Scientist: The target is the glycolipid transfer protein domain-containing protein from Panagrolaimidae, possibly just one domain of it: MSADSFQIESVIKHFEECLHEENDIDLMTYVRAYEELSRLFNILGIIFSFVESDVKEKREILKQLYQQDSQSYKSVNSMVEYEIVPGQKPKQIGCRTLLRLHRALEFLILFVEDVHRSKPEDNISELFRDAYEKSLSQHHGWLIRKTVQLASHAVPSRDFLIKVIFAHGEEPTPEQLESVACKFVKVVQDVYDRVQLIYADNKLLNLP

The starting nanobody, numbered sequentially along the chain, is: EVQLVESGGGLVQAGGSLRLSCVASGITLENSIMAWYRQPPGNERDWVATILAIFTLYADSVKGRFTVSRDNAKNTLYLQMNSLEPEDTATYYCWDVWRDIWGQGTLVTVSS

This is the structural model for those sequences.
């Protein structure tokens, strides 16, 4: 296994860990899971490396906030309580940062599930565009949407994605693929839904 | 701090050529979505060209005349403008599309 091998099991494990407290998300465990998860953007190809770089910057912001005030940034709920104090709106940096990771997570859930469910004859570029249109595109301006549309034609083959995402570069059995993919989608959807609810309840879904 | 600094503007006769430069600091242009925009006098900014990795896009009005390129070693974005027309007179801006960061602009004046 090289340093470039995607470790889906690590993502599953750390996202499961961040769900331990009911109705909350442990922030640093979320960040740890996302460190591995964001490597999927490199797997999608060199032209998406700007996304991984941007996601890395956002993870570092959350880490720095935690290092400066571990009690306030222990969890998503504690971060929200701390940052929504009247007069602090321009400084909701943690909430804004996490929102961007949250939006990207929706795309990743849709795309990874579509790849998992795909057939050998399916056009991966179309699956990528469909997942994007159902999620991230609503948050992007015209030029970003056009650029992503063009870049989608450079997404790797289905066979490569199946092996690299789910099986460490090896051919999976149908049983291995189904098991790991279902675990991934279930846990990441649970994490997504929990952050979505916290943000909706606090009017944070449209932060700039 | 991320900064974009344009240069290379000036006065040129119609039919002439200019090359604009945009030097970046604080980011690596190789992995960025970069664009050129222009603002004609008294008008809004108009999109000119975009580059991401090997992909380039052009506005219809400049297609075939303008070429966007990048020098990764110098962390510099270029706009080669050929067959200039008076309608190309504008302040030209480079823009980091994803980070929403603009340069200060460089003025190009194309005389008849």
């Amino acid at each position: 296994m090289s340093a470039d091998s995607f470790q889906i099991e690590s993502v599953i494990k750390h996202f499961e860990e961040c769900l331990h407290e009911e109705n909350d998300i442990d922030l640093m465990t979320y960040v740890r899971a996302y460190e591995e998860l964001s490597r999927l953007f490199n797997i999608l190809g060199i032209i998406f490396s700007f996304v991984e770089s941007d996601v890395k910057e956002k993870r570092e912001i959350l880490k720095q906030l935690y290092q400066q005030d571990s009690q306030s940034y222990k969890s998503v709920n504690s971060m929200v309580e701390y940052e929504i104090v009247p007069g602090q709106k321009p400084k909701q940096i943690g909430c804004r940062t996490l929102l961007r990771l949250h939006r990207a997570l929706e795309f990743l859930i849709l795309f990874v599930e579509d790849v998992h469910r795909s057939k050998p004859e399916d056009n991966i570029s179309e699956l990528f565009r469909d997942a994007y249109e159902k999620s991230l595109s609503q948050h992007h301006g015209w030029l970003i949407r056009k650029t992503v549309q063009l870049a989608s034609h450079a997404v790797p083959s289905r066979d490569f994605l199946i092996k690299v995402i789910f099986a460490h570069g090896e051919e999976p059995t149908p049983e291995q693929l189904e098991s790991v993919a279902c675990k991934f989608v279930k846990v990441v959807q649970d994490v997504y839904d929990r952050v979505q609810l916290i943000y909706a309840d606090n009017k944070l879904l449209n932060l700039p | 701090e991320v900064q974009l600094v344009e240069s290379g503007g000036g006065l040129v006769q119609a039919g002439g050529s200019l090359r604009l430069s945009c030097v970046a600091s604080g980011i690596t242009l190789e992995n960025s979505i970069m664009a050129w925009y222009r603002q004609p006098p008294g008008n809004e900014r108009d999109w000119v060209a975009t580059i991401l990795a090997i992909f380039t896009l052009y506005a219809d009005s400049v297609k075939g005349r303008f070429t966007v390129s990048r020098d990764n070693a110098k962390n510099t974005l270029y706009l080669q403008m050929n067959s200039l027309e008076p309608e190309d007179t504008a302040t030209y801006y480079c823009w980091d599309v994803w980070r929403d960061i603009w340069g200060q602009g460089t003025l190009v004046t194309v005389s008849s």

Colleague: All structures and binding effects here are computed predictions, not measurements.

Scientist: Take I33V+L52I+L57V. In the binder, Ile33 of CDR1 and Leu52 of CDR2 rest on target Phe50 and Thr147, and Leu57 on target Lys146 and Leu150. Does this variant retain less affinity than the start?

Colleague: Yes, far less is predicted, so the start remains the incumbent. No convincing pose emerges. Shorter or differently branched side chains may fit this largely hydrophobic surface poorly, but the three mutations can't be separated.

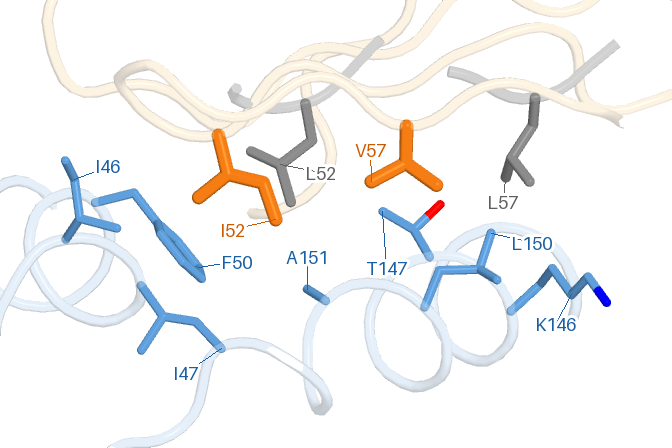
L52I and L57V near target Phe50, Thr147 and Leu150, with old side chains gray, new ones orange and target residues blue. Only one of the repeated predictions is pictured each time, with dashes for its possible hydrogen bonds; a bond that most other predictions lack is treated as absent in the text.

Scientist: Binder Asn31, in CDR1, hydrogen-bonds to target Ser49. Is N31R neutral for binding?

Colleague: No, it's predicted to be beneficial, and becomes the incumbent. Arg31 lies against Ser49 and forms a salt bridge with target Glu52. Its length and positive charge probably repay the lost hydrogen bond.

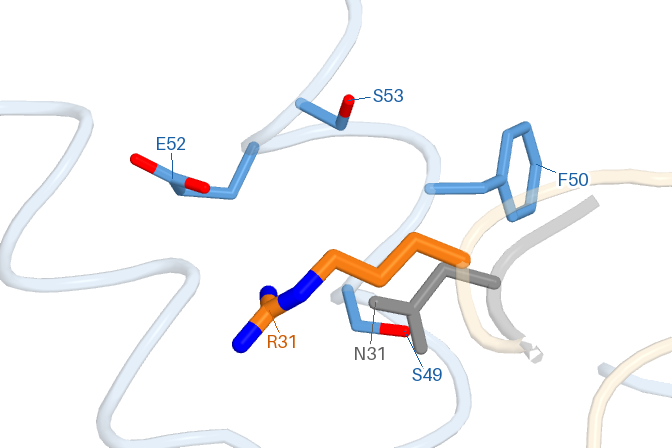
N31R beside target Ser49 and Glu52.

Scientist: R31L+F55L+T56V replaces that arginine and two CDR2 residues: Phe55, which contacts target Ile47, Leu150 and Ala154, and Thr56, which grazes Leu150. Does it disrupt association?

Colleague: No, modelled association is promoted, and all three mutations carry forward. Leu31 trades the salt bridge for packing against target Ser49 and Ser53. Leu55 keeps Ile47 and Leu150 and meets Ala151 instead of Ala154, while Val56 stays peripheral. Binder Ile33 loses target Thr147. The leucines may sit more snugly against the helices, though no single mutation can take the credit.

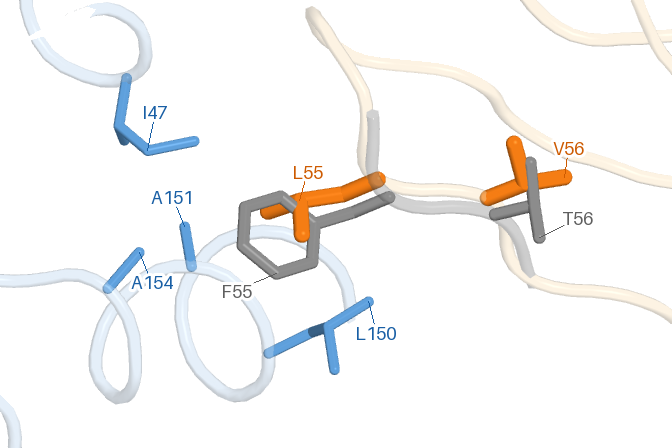
F55L and T56V near target Ile47, Leu150, Ala151 and Ala154.

Scientist: Binder Ile33 now rests on target Phe50, Leu55 on Ile47, Leu150 and Ala151, and Val97 of CDR3 on Leu143 and Ile144. Does I33L+L55M+V97M leave binding unchanged?

Colleague: No, predicted binding drops sharply, and the incumbent stays. The complex has no reliable pose. All three replacements are hydrophobic, which suggests that shape matters too at one or more of these sites.

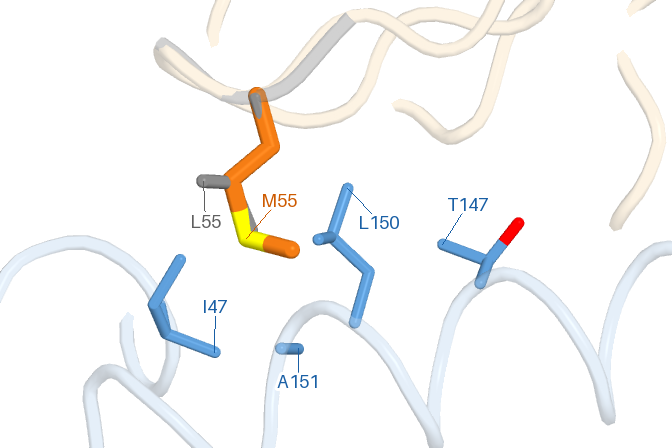
L55M laid onto the earlier design's pose, near target Ile47, Leu150 and Ala151.

Scientist: Binder Thr50, in CDR2, touches target Leu143, and Arg99, in CDR3, forms a salt bridge with target Glu57. Should I expect T50Y+R99N to boost binding?

Colleague: No, expect a steep decline, with no trustworthy pose. Tyrosine may be too bulky beside Leu143, and neutral asparagine can't reproduce the charge pair. Either could be responsible.

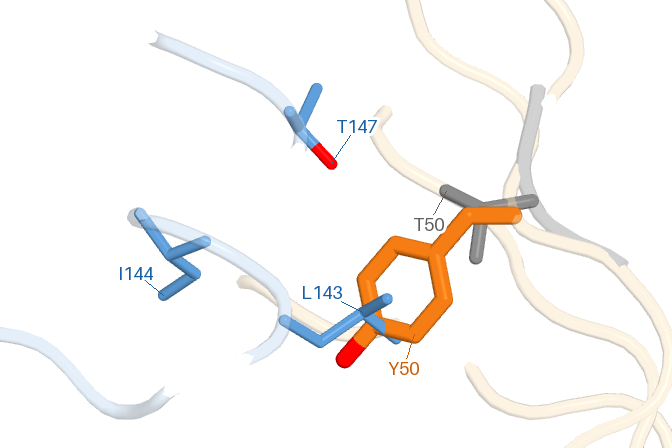
T50Y laid onto the earlier design's pose, near target Leu143, Ile144 and Thr147.

Scientist: S32K+L55Q changes binder Ser32, which just brushes target Phe50, and Leu55, which sits on target Ile47, Leu150 and Ala151. Could it give a tighter hold?

Colleague: No, the predicted hold is much looser, and the placement is uncertain. A polar amide plausibly suits that nonpolar patch badly, though a long, charged lysine near Phe50 might also hurt.

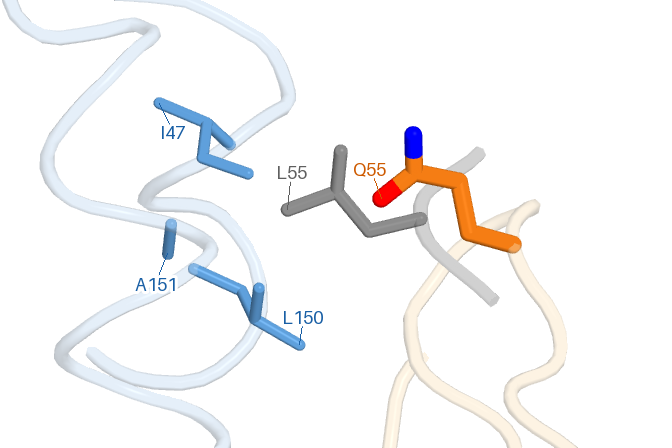
L55Q beside target Ile47, Leu150 and Ala151.

Scientist: Binder Leu52 packs against target Phe50 and Thr147. Does the L52S variant retain less affinity than the incumbent?

Colleague: Yes, much less is predicted. Ser52 loses Phe50 and only skims Thr147, and the neighbours shift. Binder Ile33 and Ile54 pick up Thr147, and Ile54 also reaches target Ile47, but Leu31 loses target Ser49 and Leu55 loses Ile47 and Ala151. I infer that leucine's hydrophobic bulk helps seat both loops.

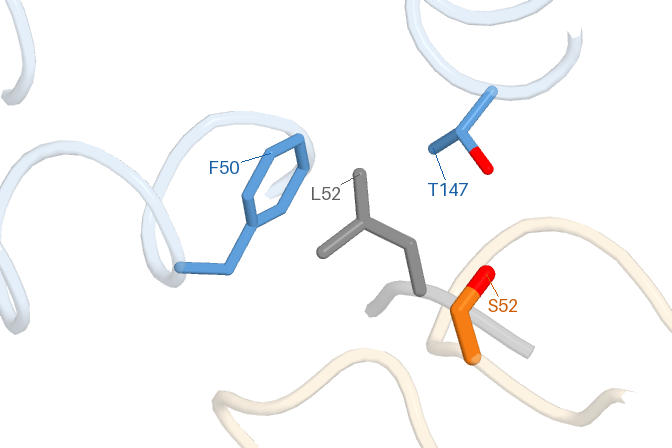
L52S beside target Phe50 and Thr147.

Scientist: Binder Leu31 contacts target Ser49 and Ser53, and Leu57 contacts Lys146 and Leu150. Trp98, in CDR3, lies against target Phe50, Asp54, His140 and Ile144, hydrogen-bonding to Asp54. Is L31F+L57Q+W98S a neutral change?

Colleague: No, it's predicted to be severely detrimental, leaving no dependable pose. Serine can't cover the surface that tryptophan's rings do, so that is a natural suspect, but the other two mutations may contribute.

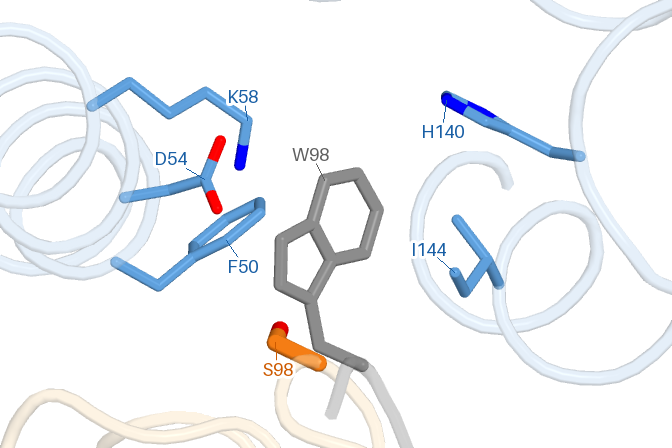
W98S near target Phe50, Asp54, His140 and Ile144.

Scientist: R99P alone replaces the binder arginine paired with target Glu57. Does it disrupt association?

Colleague: Yes, modelled association is badly disrupted, with no clear pose. Both variants that remove Arg99 fare poorly, consistent with an important salt bridge. Proline also restricts the backbone, though, so it may distort CDR3 as well.

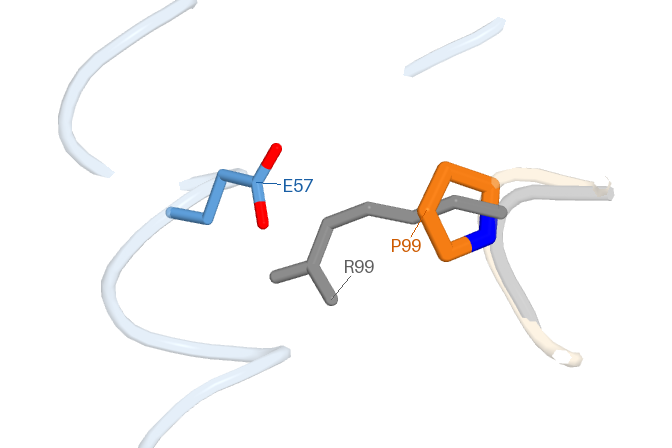
R99P laid onto the earlier design's pose, near target Glu57.

Scientist: A35Y+W98F changes binder Ala35, at the margin of target Leu143, and Trp98, with its packing and its hydrogen bond to target Asp54. Does that leave binding unchanged?

Colleague: No, computed binding falls a long way, and no firm pose appears. Phenylalanine is aromatic but smaller, and lacks the indole NH that can donate a hydrogen bond. Tyrosine could also crowd the space that alanine occupies.

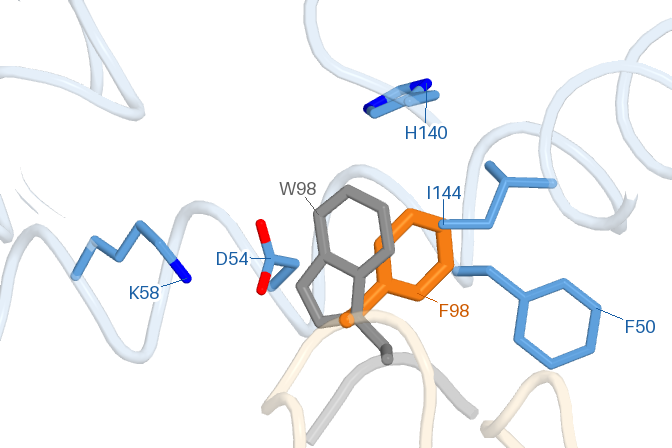
W98F near target Phe50, Asp54, His140 and Ile144.

Scientist: Binder Leu52 meets target Phe50 and Thr147, and Val97 meets Leu143 and Ile144. Should I expect L52P+V97L to boost binding?

Colleague: No, expect a large decline, without a credible pose. Proline gives up leucine's reach and may bend CDR2, while position 97 may lack room for a longer side chain. Their effects aren't separable here.

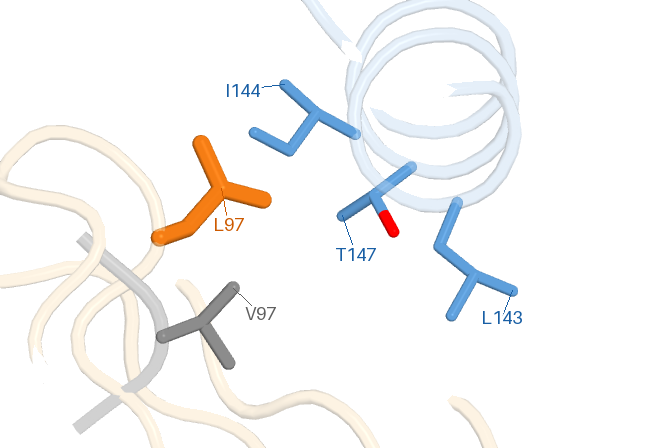
V97L beside target Leu143, Ile144 and Thr147.

Scientist: L31E+A35L+L52P alters the binder's contacts with target Ser49 and Ser53, its slight touch on Leu143, and its packing on Phe50 and Thr147, respectively. Could it tighten the hold?

Colleague: No, a far looser hold is predicted, and the pose is unresolved. Glu31 might be repelled by target Glu52, and Leu35 might be too large. Losing Leu52 could be enough by itself, judging from L52S.

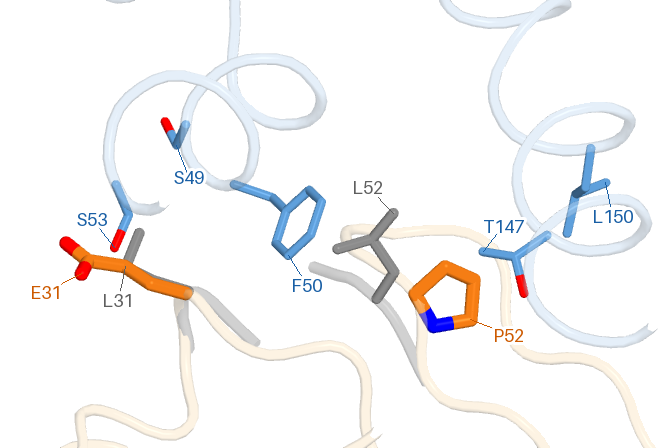
L31E and L52P laid onto the earlier design's pose, near target Ser49, Phe50, Ser53 and Thr147.

Scientist: Binder Leu57 lies on target Lys146 and Leu150, and Trp95, at the base of CDR3, on target Leu143. Does L57M+W95F retain less affinity than the incumbent?

Colleague: No, it's predicted to hold more, and both mutations enter the new incumbent. Met57 keeps Lys146 and Leu150 and adds Thr147, while Phe95 has no consistent target contact. Methionine's flexible chain may follow the helix better, or the smaller ring may ease crowding; neither mutation is tested alone.

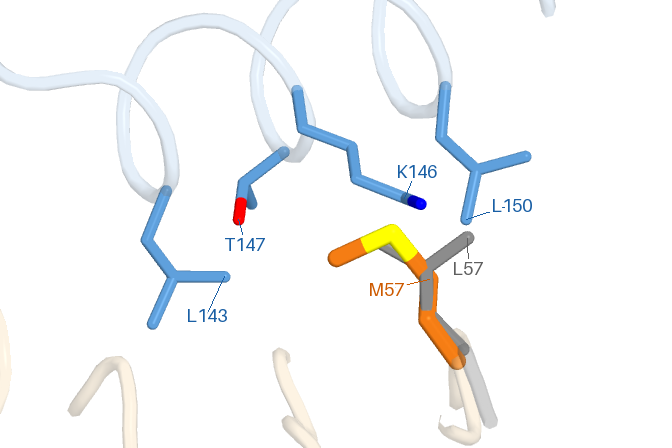
L57M beside target Lys146, Thr147 and Leu150.

Scientist: Binder Leu31 still rests on target Ser49 and Ser53. Is L31M neutral?

Colleague: No, it's predicted to be detrimental, so leucine stays. Met31 touches the same serines, and binder Leu52 gains target Ile47. The contacts don't explain the decline.

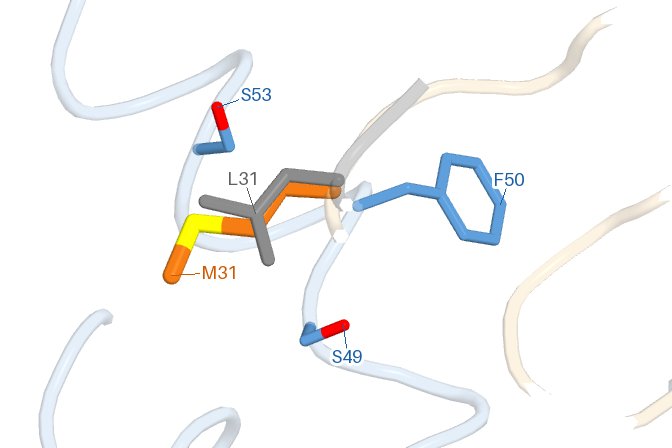
L31M beside target Ser49, Phe50 and Ser53.

Scientist: Binder Ala35 lightly touches target Leu143, and Leu55 fits against target Ile47, Leu150 and Ala151. Does A35P+L55V disrupt association?

Colleague: Yes, strongly in the prediction, which finds no assured pose. Valine may be too short to span that patch, and proline could disturb the strand leaving CDR1.

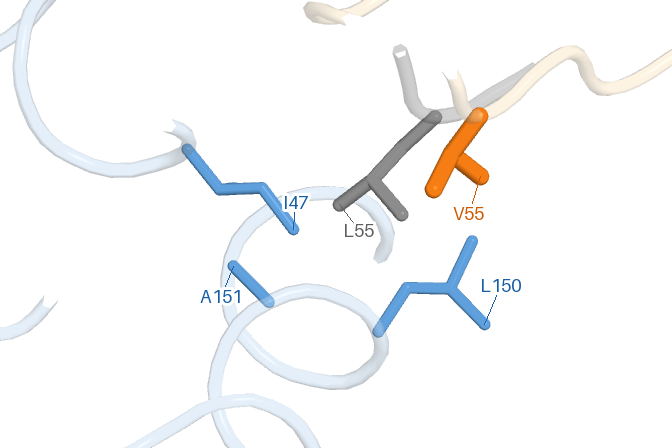
L55V near target Ile47, Leu150 and Ala151.

Scientist: Binder Ser32 makes only glancing contact with target Phe50. Does S32T leave binding unchanged?

Colleague: No, predicted binding goes down, and the incumbent stands. Thr32 has no stable target contact, while binder Leu52 gains target Ile47. The extra methyl might nudge CDR1, but the contacts offer no clear cause.

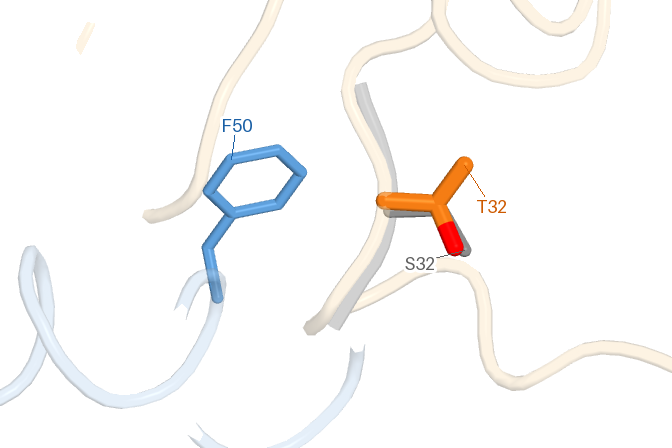
S32T near target Phe50.

Scientist: Which design comes out best overall?

Colleague: The one carrying N31L+F55L+T56V+L57M+W95F relative to the start. Its predicted binding is far better, and its interface is confidently modelled: EVQLVESGGGLVQAGGSLRLSCVASGITLELSIMAWYRQPPGNERDWVATILAILVMYADSVKGRFTVSRDNAKNTLYLQMNSLEPEDTATYYCFDVWRDIWGQGTLVTVSS

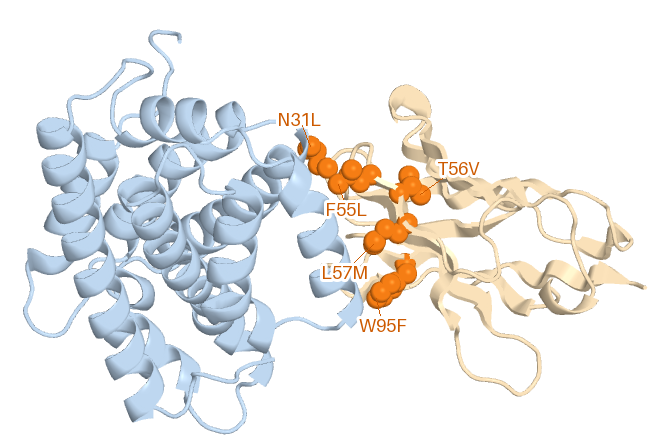
The whole final complex, with the target pale blue, the binder pale orange and side chains that differ from the start as orange spheres.

Scientist: What does this target want from a binder?

Colleague: The predictions favor well-fitted hydrophobic side chains against its helices. Binder Leu52, on target Phe50 and Thr147, has the most direct support. Around it, Ile33 meets Phe50, Leu55 covers Ile47, Leu150 and Ala151, and Met57 runs along Lys146, Thr147 and Leu150. Val97 and framework Tyr37 and Trp47 gather around target Leu143. At binder position 31, leucine is favored over methionine, and arginine over asparagine.

They also favor keeping two polar links: binder Trp98, which both packs broadly and hydrogen-bonds to target Asp54, and Arg99, paired with target Glu57.

They argue against serine at binder position 52, threonine at 32 and proline at 99. More tentatively, since these mutations come in combinations, avoid bulk at 35 and 50, longer side chains at 97, smaller ones at 98, polar or shortened ones at 55 and 57, and proline at 35 or 52.